# Fitting an antibody Fv to an acidic helical surface

How does an antibody grip a surface crowded with negative charge? This site, on a tetratricopeptide repeat protein from Streptomyces, mixes glutamates and aspartates with leucines and an occasional arginine. Covering the leucines is generally favorable, but pulling nearby carboxylates out of water is costly unless they find new partners.

Target sequence: MHHRGQLGDVASALAALRDLLEVQQVDDPEGLDTFATRAPIADWTGREGDPAQAVALLGPLLVDRLRVIGPEHPHTLGTRMDLARWRTAAGEPARAATELTELLADAEELLGLDHPALPVTRAALAGALKKLRHR

Starting Fv: VH: QVQLVQSGAEVKKPGASVKVSCKASGYTFTKHQMHWVRQAPGQGLEWMGRIGPKFGKTKYAPRLQDRVTMTRDTSTSTVYMELSSLRSEDTAVYYCARDLGPLSYGIDYWGQGTTVTVSS VL: DVVMTQSPLSLPVTLGQPASISCKSSQSLLADDGKNALNWFQQRPGQSPRRLIYENDNDDSGVPDRFSGSGSGTDFTLKISRVEAEDVGVYYCMQGKTSVPTFGQGTRLEIK

Backbone model:
């Protein structure tokens, strides 16, 4: 089992991901593997205590995924979810709630009412709404 | 206020097709899926399917999926239901009905209904 | 498919008396968010259905207070505290939890 329990281990993995991204940006800046490297960089950045920077990384990724793989692709939907969750953590719960409500409607249409992503999205929305009410 | 206005009554022969329209107003069309439900004379409600307005994704009742097609036109906020290979048992009132959207479960508003009569 | 079973199917009631309609589902309608995905509709003679109750126990806008919903999970009840002449019609429950919504058979309410 790969495990990143220590700060040094996370910092080394993040540095390796950034090094890989530098190569990918030169080789194929709009490649699916390049997008797949940008996503965990944003996720780990937020988990290490910088949710504002996670938002700053995910915004452009969402724009690029919308353009290259379209609004219906699961990776685009996943980026919308991640962006909204980090907005909540970054102190923007009103904006996150709006984005999650829109994501729920799109996911219901694209994935169907029974899809397991819907409860996860509703939980994220509930979290944003709870933060908005605790001012 | 929410309104769902359906096209007028139709009389068809067996084997023909029918296309019923449902024009929506009073809400953001792309935020709510649309259901189609029919009711044969003296009978209960039978769900036929639904369509998402934004991407056009559909789900049909298994009994009807080989004969039903639903489409929409976002520029006119209109949903269409087409039923082919009509039979006398397709005689019914056909309703469009608005899905409640992502924060709730079910249907809230219904169209006035469109009577389709299939007779030889 | 989730089977919705209503009882009674025919309900003659004296004006001013209470009425109660049962709806049972073959699966729990309790969703992940704690809401029951159960709706009640009224269909007056010659009219399209009208929503009365959403999420089991919330009256829709403009629905008289004499209508109420209760229950949870698989067992639900629509109550009319005092039946009026305008309440004549057929009442349907519907589950909205799964990708294929399903209706009960309907309960025809009539005045004795």
């Amino acid at each position: 089992m790969h495990h990143r329990g220590q700060l040094g281990d996370v910092a080394s993995a993040l540095a390796a991901l950034r090094d890989l991204l530098e190569v990918q940006q030169v080789d194929d800046p709009e490649g699916l593997d390049t997008f797949a490297t940008r996503a965990p960089i944003a996720d780990w950045t937020g988990r290490e205590g910088d949710p504002a920077q996670a938002v700053a990384l995910l915004g452009p990724l969402l724009v690029d995924r919308l353009r290259v793989i379209g609004p219906e692709h699961p990776h685009t939907l996943g980026t919308r979810m991640d962006l909204a969750r980090w907005r909540t953590a970054a102190g923007e719960p009103a904006r996150a709630a709006t984005e999650l409500t829109e994501l729920l409607a799109d996911a219901e249409e694209l994935l169907g009412l029974d899809h397991p992503a819907l409860p996860v999205t509703r939980a994220a929305l509930a979290g944003a709404l709870k933060k908005l009410r605790h001012r | 206020q929410v309104q769902l206005v359906q096209s007028g009554a139709e009389v068809k022969k067996p084997g023909a097709s029918v296309k019923v329209s449902c024009k929506a107003s009073g809400y953001t069309f792309t935020k709510h899926q649309m259901h189609w439900v029919r009711q044969a004379p003296g009978q209960g409600l039978e769900w036929m399917g639904r369509i998402g307005p934004k991407f056009g994704k559909t789900k049909y009742a298994p009994r009807l999926q080989d004969r039903v097609t639903m489409t929409r036109d976002t520029s006119t906020s209109t949903v269409y239901m087409e039923l082919s290979s009509l039979r006398s048992e397709d005689t019914a009132v056909y309703y469009c009905a608005r899905d409640l959207g992502p924060l709730s479960y079910g249907i809230d508003y219904w169209g006035q209904g469109t009577t389709v009569t299939v007779s030889s | 498919d989730v089977v919705m079973t209503q009882s009674p199917l025919s309900l003659p009631v004296t004006l001013g008396q209470p009425a109660s309609i049962s709806c049972k589902s073959s699966q729990s309608l309790l969703a992940d968010d704690g809401k029951n995905a159960l709706n009640w509709f009224q269909q007056r003679p010659g009219q399209s259905p009208r929503r009365l109750i959403y999420e089991n126990d919330n009256d829709d806008s403009g629905v008289p207070d004499r209508f109420s919903g209760s229950g949870s999970g698989t067992d639900f009840t629509l109550k009319i505290s005092r039946v009026e002449a305008e309440d004549v019609g057929v009442y349907y429950c519907m589950q909205g939890k799964t990708s294929v919504p399903t209706f009960g058979q309907g309960t025809r309410l009539e005045i004795k």

Every structure and outcome here reflects how a computer model sees the interface, and none is a laboratory measurement. HC and LC mark the binder's heavy and light chains, and residues without a chain label belong to the target. Numbering is sequential along each chain. Each round alters the reference, the best design so far.

## HC Gly52 to Leu and LC Asp33 to Arg

What happens when leucine replaces HC Gly52, which grazes Glu109 from CDR-H2, and arginine replaces LC Asp33, which grazes Arg122 from CDR-L1?

Predicted affinity falls sharply, and the model finds no reliable binding pose. Leucine may crowd the loop and arginine may repel Arg122, but their effects cannot be separated.

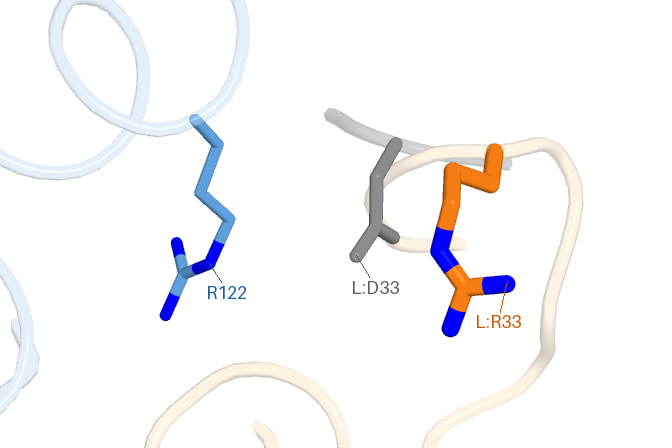
LC Asp33 to Arg near Arg122, overlaid on the earlier pose, with the old side chain gray, the new one orange and the target blue. The close-ups each come from a single predicted structure, whose polar contacts are dashed; the text goes by what most predictions agree on, which may be fewer bonds.

## HC Pro102 to Ala and LC Ala31 to Val

HC Pro102 in CDR-H3 rests on helical Leu104 and Ala105, while LC Ala31 in CDR-L1 has no lasting contact. What comes of making them alanine and valine, respectively?

The pair is predicted to stabilize the complex and becomes the reference. HC Ala102 still meets Leu104, and its backbone hydrogen-bonds to Glu108, plausibly through the amide hydrogen that proline lacks. LC Val31 makes no steady contact. Elsewhere, HC Lys57 gains a backbone hydrogen bond to Glu109, HC Leu103 meets Leu104, and HC Tyr105 hydrogen-bonds to Arg122. Neither replacement can be credited alone.

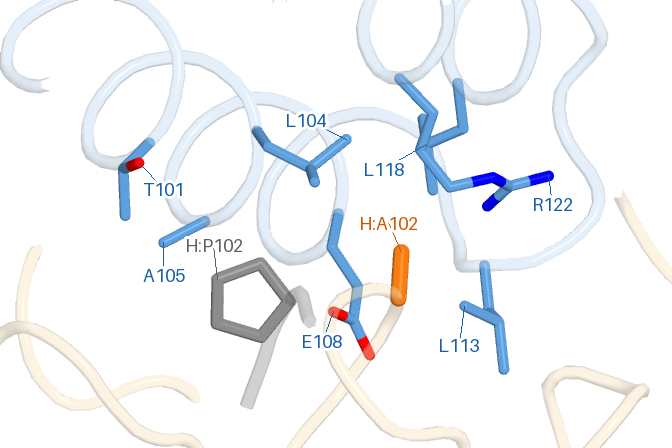
HC Pro102 to Ala, with target residues including Leu104, Ala105 and Glu108.

## LC Ser99 to Asp

In the reference, LC Ser99 of CDR-L3 only brushes the loop residues Leu113 and Asp114. How does aspartate fare there?

Predicted affinity rises, and the replacement is kept. LC Asp99 hydrogen-bonds to the backbone of Leu113 and makes a backbone hydrogen bond with Asp114. These bonds apparently outweigh the repulsion between the two aspartates.

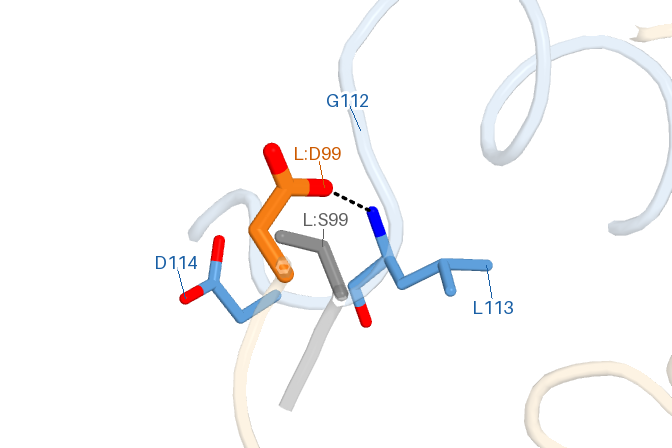
LC Ser99 to Asp beside Gly112, Leu113 and Asp114.

## HC Tyr105 to Arg and LC Asp99 to Ser

What if HC Tyr105 in CDR-H3, now just skimming Arg122, becomes arginine while LC Asp99, bonded to Leu113 and Asp114, returns to serine?

This variant comes out far behind in the prediction. HC Arg105 puts positive charge near Arg122, and LC Ser99 bonds to Asp114 but not to the Leu113 backbone. Undoing the previous gain probably costs something, and repulsion may add to it.

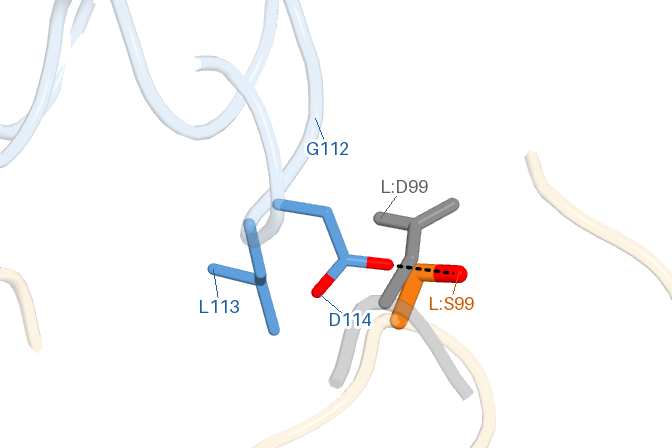
LC Asp99 to Ser beside Gly112, Leu113 and Asp114.

## HC Arg50 to Tyr

HC Arg50 in CDR-H2 lies against Leu113. What does tyrosine do in its place?

It is predicted to destabilize the complex greatly. The ring makes only glancing contact with Gly112 and Leu113. Arginine's flexible chain probably fits the leucine better, and its charge may suit the acidic surroundings.

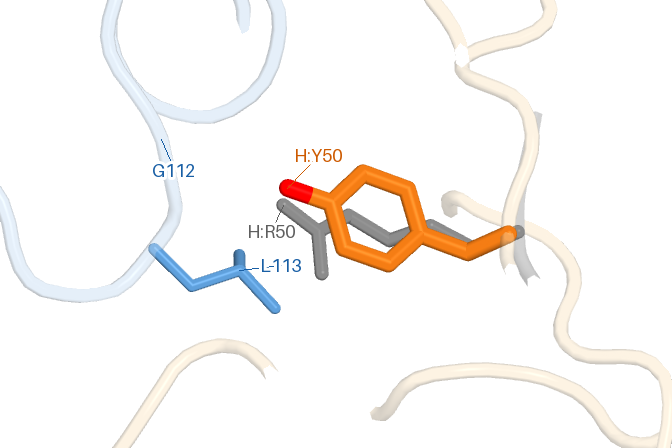
HC Arg50 to Tyr near Gly112 and Leu113.

## HC Lys57 to Asn and LC Asp99 to Tyr

HC Lys57 in CDR-H2 forms a salt bridge with Glu72, lies along Glu109 and Leu110, and has a backbone bond to Glu109. What follows when it becomes asparagine and LC Asp99, the partner of Leu113 and Asp114, becomes tyrosine?

The result is expected to be a much weaker binder. HC Asn57 scarcely reaches Glu109 and Leu110, while LC Tyr99 leans on Gly112 and Leu113 without hydrogen bonds. Losing polar links in both places is the likely cause.

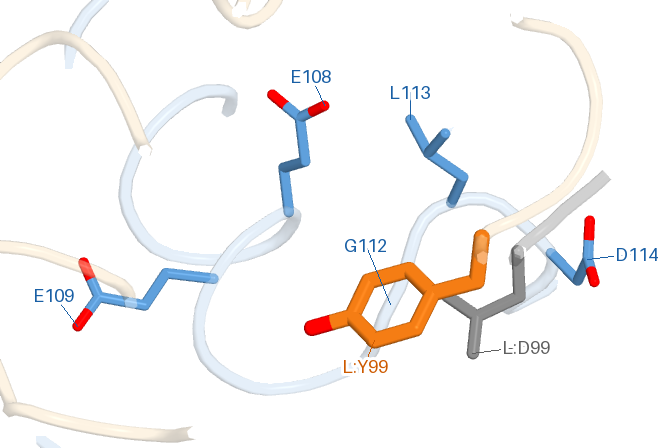
LC Asp99 to Tyr, with target residues including Gly112, Leu113 and Asp114.

## HC Lys57 to Trp

How does the design respond if HC Lys57, paired with Glu72 and touching Glu109 and Leu110, changes alone to tryptophan?

Predicted affinity falls. Tryptophan keeps the backbone bond to Glu109 and the contact with Leu110, but offers Glu72 a hydrogen bond instead of a salt bridge. The positive charge therefore seems to matter.

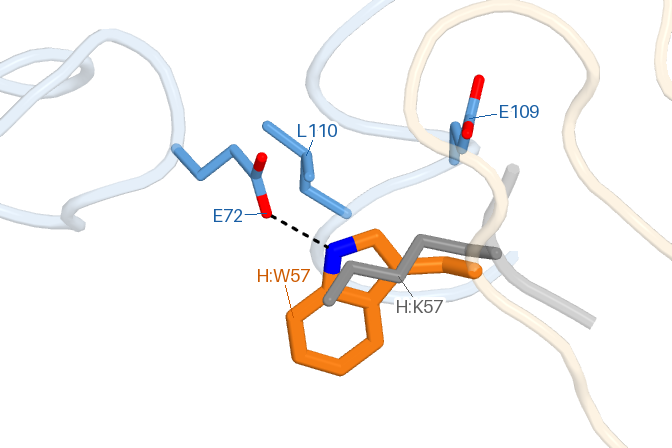
HC Lys57 to Trp with Glu72, Glu109 and Leu110.

## HC Gly52 to Asn and HC Gly56 to His

HC Gly52 lightly touches Glu109, and HC Gly56 hydrogen-bonds to it through the backbone. What is the effect of asparagine at the first and histidine at the second?

The variant is far inferior by the score, and the model cannot place it with confidence. Glycine allows tight turns and close approach, so either side chain might distort CDR-H2 around Glu109.

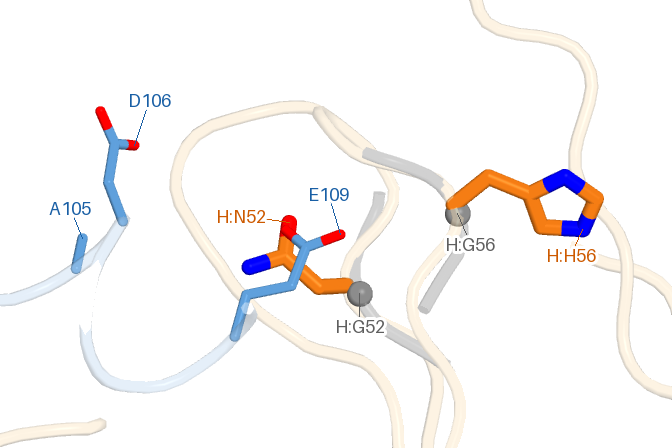
HC Gly52 to Asn and HC Gly56 to His, overlaid on the earlier pose near Ala105, Asp106 and Glu109.

## HC Ala102 to Pro

HC Ala102 touches Leu104 in the reference. What does restoring proline do?

Predicted affinity is about the same, and the reference keeps alanine. Proline covers both Leu104 and Ala105, so either residue appears to fit. The earlier gain may owe something to LC Val31 or depend on the surrounding sequence, which the contacts do not settle.

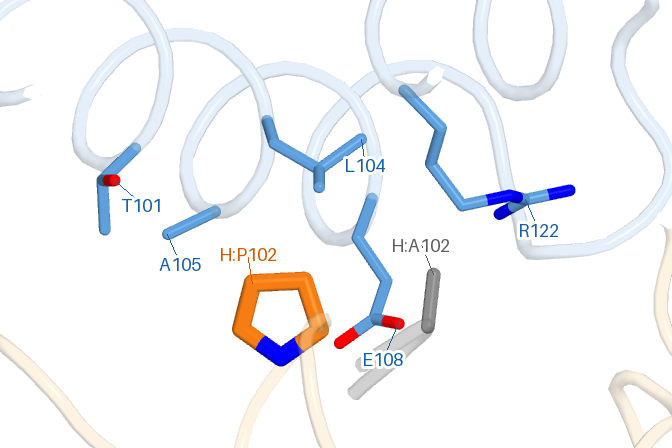
HC Ala102 to Pro, with target residues including Leu104, Ala105 and Glu108.

## LC Asp32 to Met

LC Asp32 in CDR-L1 sits against Pro119 and forms a salt bridge with Arg122. How does methionine compare?

It comes out behind in the prediction. The Pro119 contact survives, but a neutral side chain cannot form the salt bridge, which probably explains the loss.

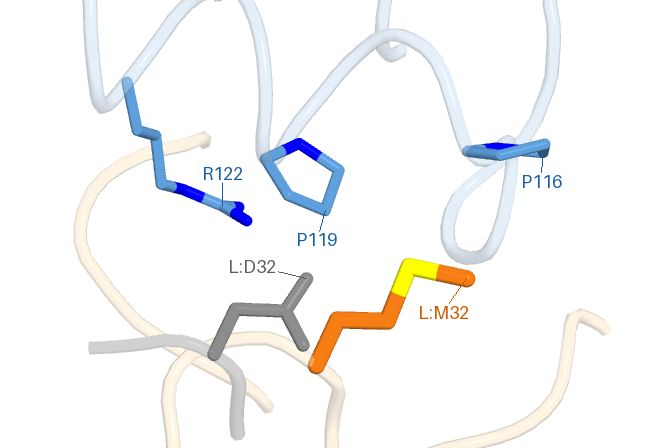
LC Asp32 to Met near Pro116, Pro119 and Arg122.

## LC Asp99 to Gly

What happens when LC Asp99, hydrogen-bonded to Leu113 and Asp114 but close to the latter's negative charge, becomes glycine?

Predicted affinity drops steeply. Only a faint contact with Leu113 remains. Relief from repulsion seems too small to repay the lost bonds, and glycine may also loosen the loop.

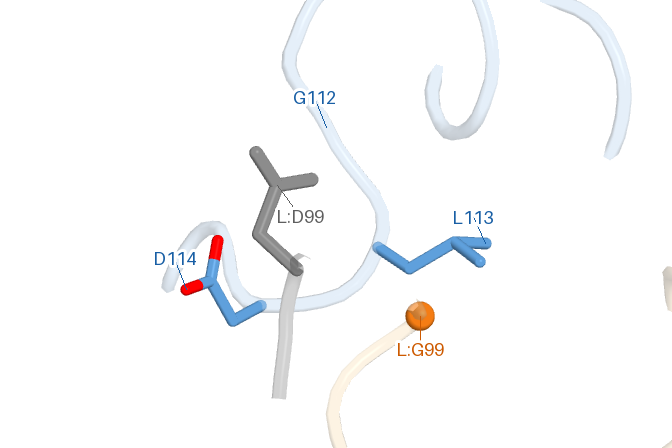
LC Asp99 to Gly beside Gly112, Leu113 and Asp114.

## HC Gln33 to Asp and HC Asp99 to Glu

HC Gln33 in CDR-H1 rests on Glu109, and HC Asp99 in CDR-H3 lies near the like-charged Glu108. What if they become aspartate and glutamate, respectively?

Together they are predicted to destabilize the complex. HC Asp33 brings negative charge to Glu109, while HC Glu99 stays near Glu108. HC Lys54 loses its backbone bond to Glu109, although LC Asp33 gains contact with Arg122. Added repulsion is a plausible cause, with each replacement's share unknown.

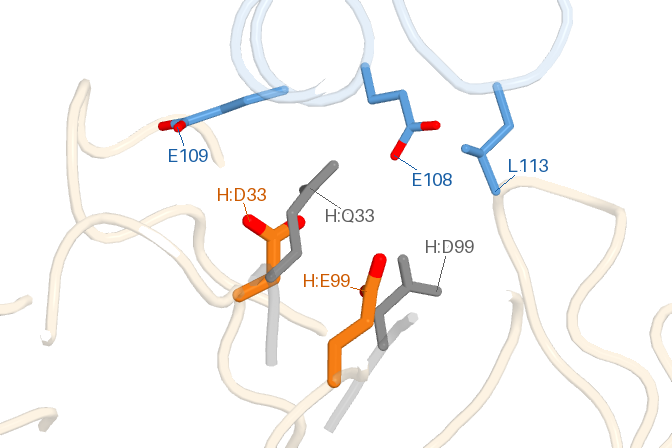
HC Gln33 to Asp and HC Asp99 to Glu with Glu108, Glu109 and Leu113.

## HC Asp99 to Ser and LC Asp32 to Gly

How does the design fare with serine for HC Asp99, near Glu108, and glycine for LC Asp32, which engages Pro119 and Arg122?

A weaker binder is expected. Neither new residue holds a steady contact. Any benefit of removing the charge near Glu108 is presumably outweighed by losing the Arg122 salt bridge and the Pro119 contact.

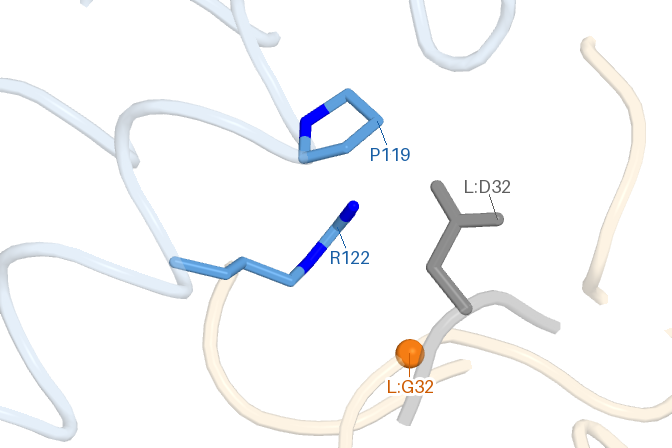
LC Asp32 to Gly near Pro119 and Arg122.

## HC Leu103 to Phe and LC Asp99 to Glu

HC Leu103 in CDR-H3 touches Leu125, and LC Asp99 bonds to Leu113 and Asp114. What comes of enlarging them to phenylalanine and glutamate?

The prediction puts this pair far behind the reference. HC Phe103 touches Thr101 and Leu125. LC Glu99 meets Gly112 and keeps the backbone bond with Asp114, still near its charge, but loses the bond to Leu113. The salt bridge from LC Asp32 to Arg122 also disappears. Glutamate may be too long here, though the phenylalanine could also shift the fit.

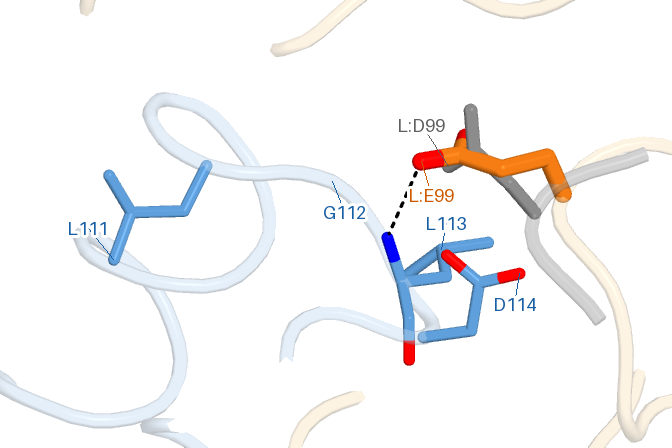
LC Asp99 to Glu beside Leu111, Gly112, Leu113 and Asp114.

## HC Pro53 to Ile and LC Asn58 to Lys

HC Pro53 in CDR-H2 grazes Glu109, and LC Asn58 in CDR-L2 has no stable contact. What do isoleucine and lysine do in their respective places?

This design is superior by the score and becomes the reference. HC Ile53 still only grazes Glu109, and LC Lys58 finds no steady partner. LC Asp33 gains contact with Arg122, while HC Lys54 loses its backbone bond to Glu109. These contacts do not explain the gain, though altered loop shape or long-range attraction to the acidic target might.

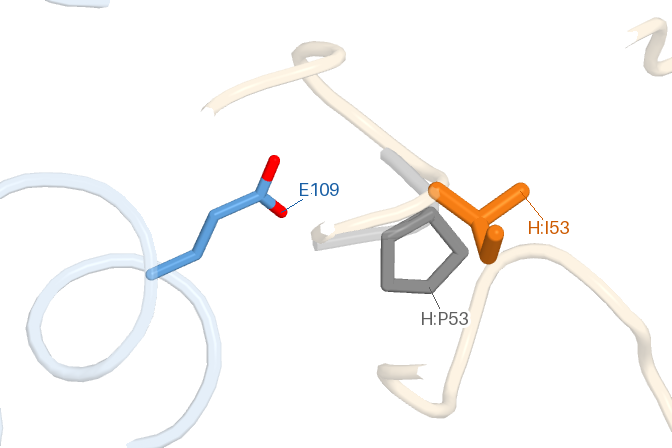
HC Pro53 to Ile near Glu109.

## HC Phe55 to Arg

HC Phe55 in CDR-H2 sits among Pro71, Glu72, Asp106, Glu109 and Leu110, with a backbone bond to Glu109. How does arginine fare among these largely acidic neighbors?

Predicted affinity plunges, and no dependable pose emerges. Despite its charges, this spot probably favors a flat, nonpolar ring against proline, leucine and the carbon portions of the acidic side chains.

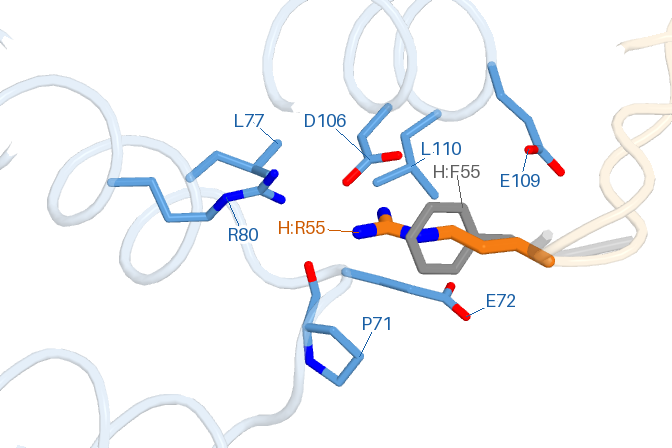
HC Phe55 to Arg, overlaid on the earlier pose among residues including Pro71, Glu72, Asp106, Glu109 and Leu110.

## HC Gly52 to His and LC Asp99 to Leu

HC Gly52 brushes Glu109, while LC Asp99 rests on Gly112 and Leu113 and bonds to the latter's backbone. What if they become histidine and leucine, respectively?

The pair is predicted to destabilize the complex severely, leaving the pose uncertain and the reference unchanged. Histidine may crowd CDR-H2, and leucine's side chain cannot hydrogen-bond, so either could be responsible.

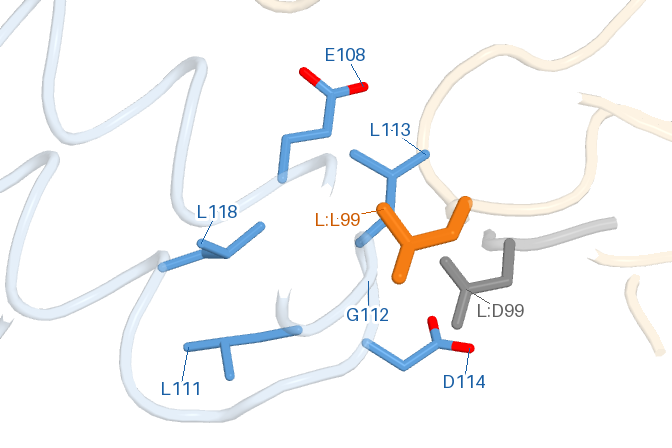
LC Asp99 to Leu, overlaid on the earlier pose near residues including Gly112, Leu113 and Asp114.

## What does this target want from a binder?

The best design comes from round 15 and carries HC Pro53 to Ile, HC Pro102 to Ala, LC Ala31 to Val, LC Asn58 to Lys and LC Ser99 to Asp. It comes out far ahead of the start in the prediction, with a confidently modelled interface.

Final Fv: VH: QVQLVQSGAEVKKPGASVKVSCKASGYTFTKHQMHWVRQAPGQGLEWMGRIGIKFGKTKYAPRLQDRVTMTRDTSTSTVYMELSSLRSEDTAVYYCARDLGALSYGIDYWGQGTTVTVSS VL: DVVMTQSPLSLPVTLGQPASISCKSSQSLLVDDGKNALNWFQQRPGQSPRRLIYENDKDDSGVPDRFSGSGSGTDFTLKISRVEAEDVGVYYCMQGKTDVPTFGQGTRLEIK

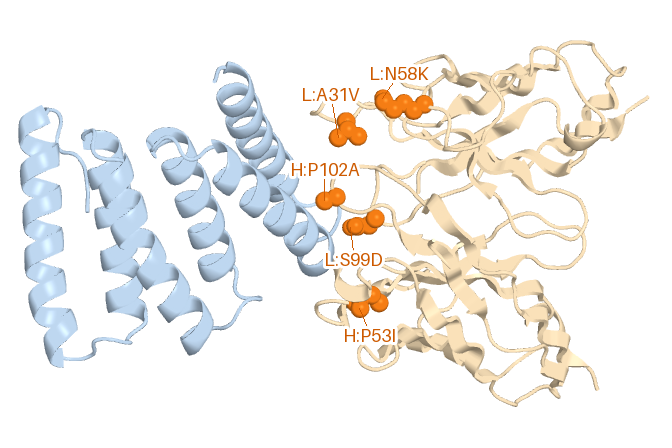
The final complex, with the target pale blue, the binder pale orange and side chains that differ from the start as orange spheres.

The predictions favor a CDR-H2 whose backbone hydrogen-bonds to Glu109, with an aromatic HC Phe55 against Pro71 and Leu110, a positive HC Lys57 facing Glu72, and the long HC Arg50 retained. HC Lys54 also pairs with Asp106, though no round tests it. On the light chain they favor two short acids, LC Asp32 for Arg122 and LC Asp99 for the Leu113 backbone. Alanine and proline serve about equally at HC position 102, over Leu104 and Ala105.

The predictions also argue against side chains at HC Gly52 and HC Gly56, added negative charge beside Glu109, and positive charge beside Arg122, although all of these appear only in paired replacements. Matching charges is an incomplete guide on this acidic surface: the model prefers phenylalanine to arginine among carboxylates, and favors an aspartate near Asp114 where it can hydrogen-bond to the target's backbone.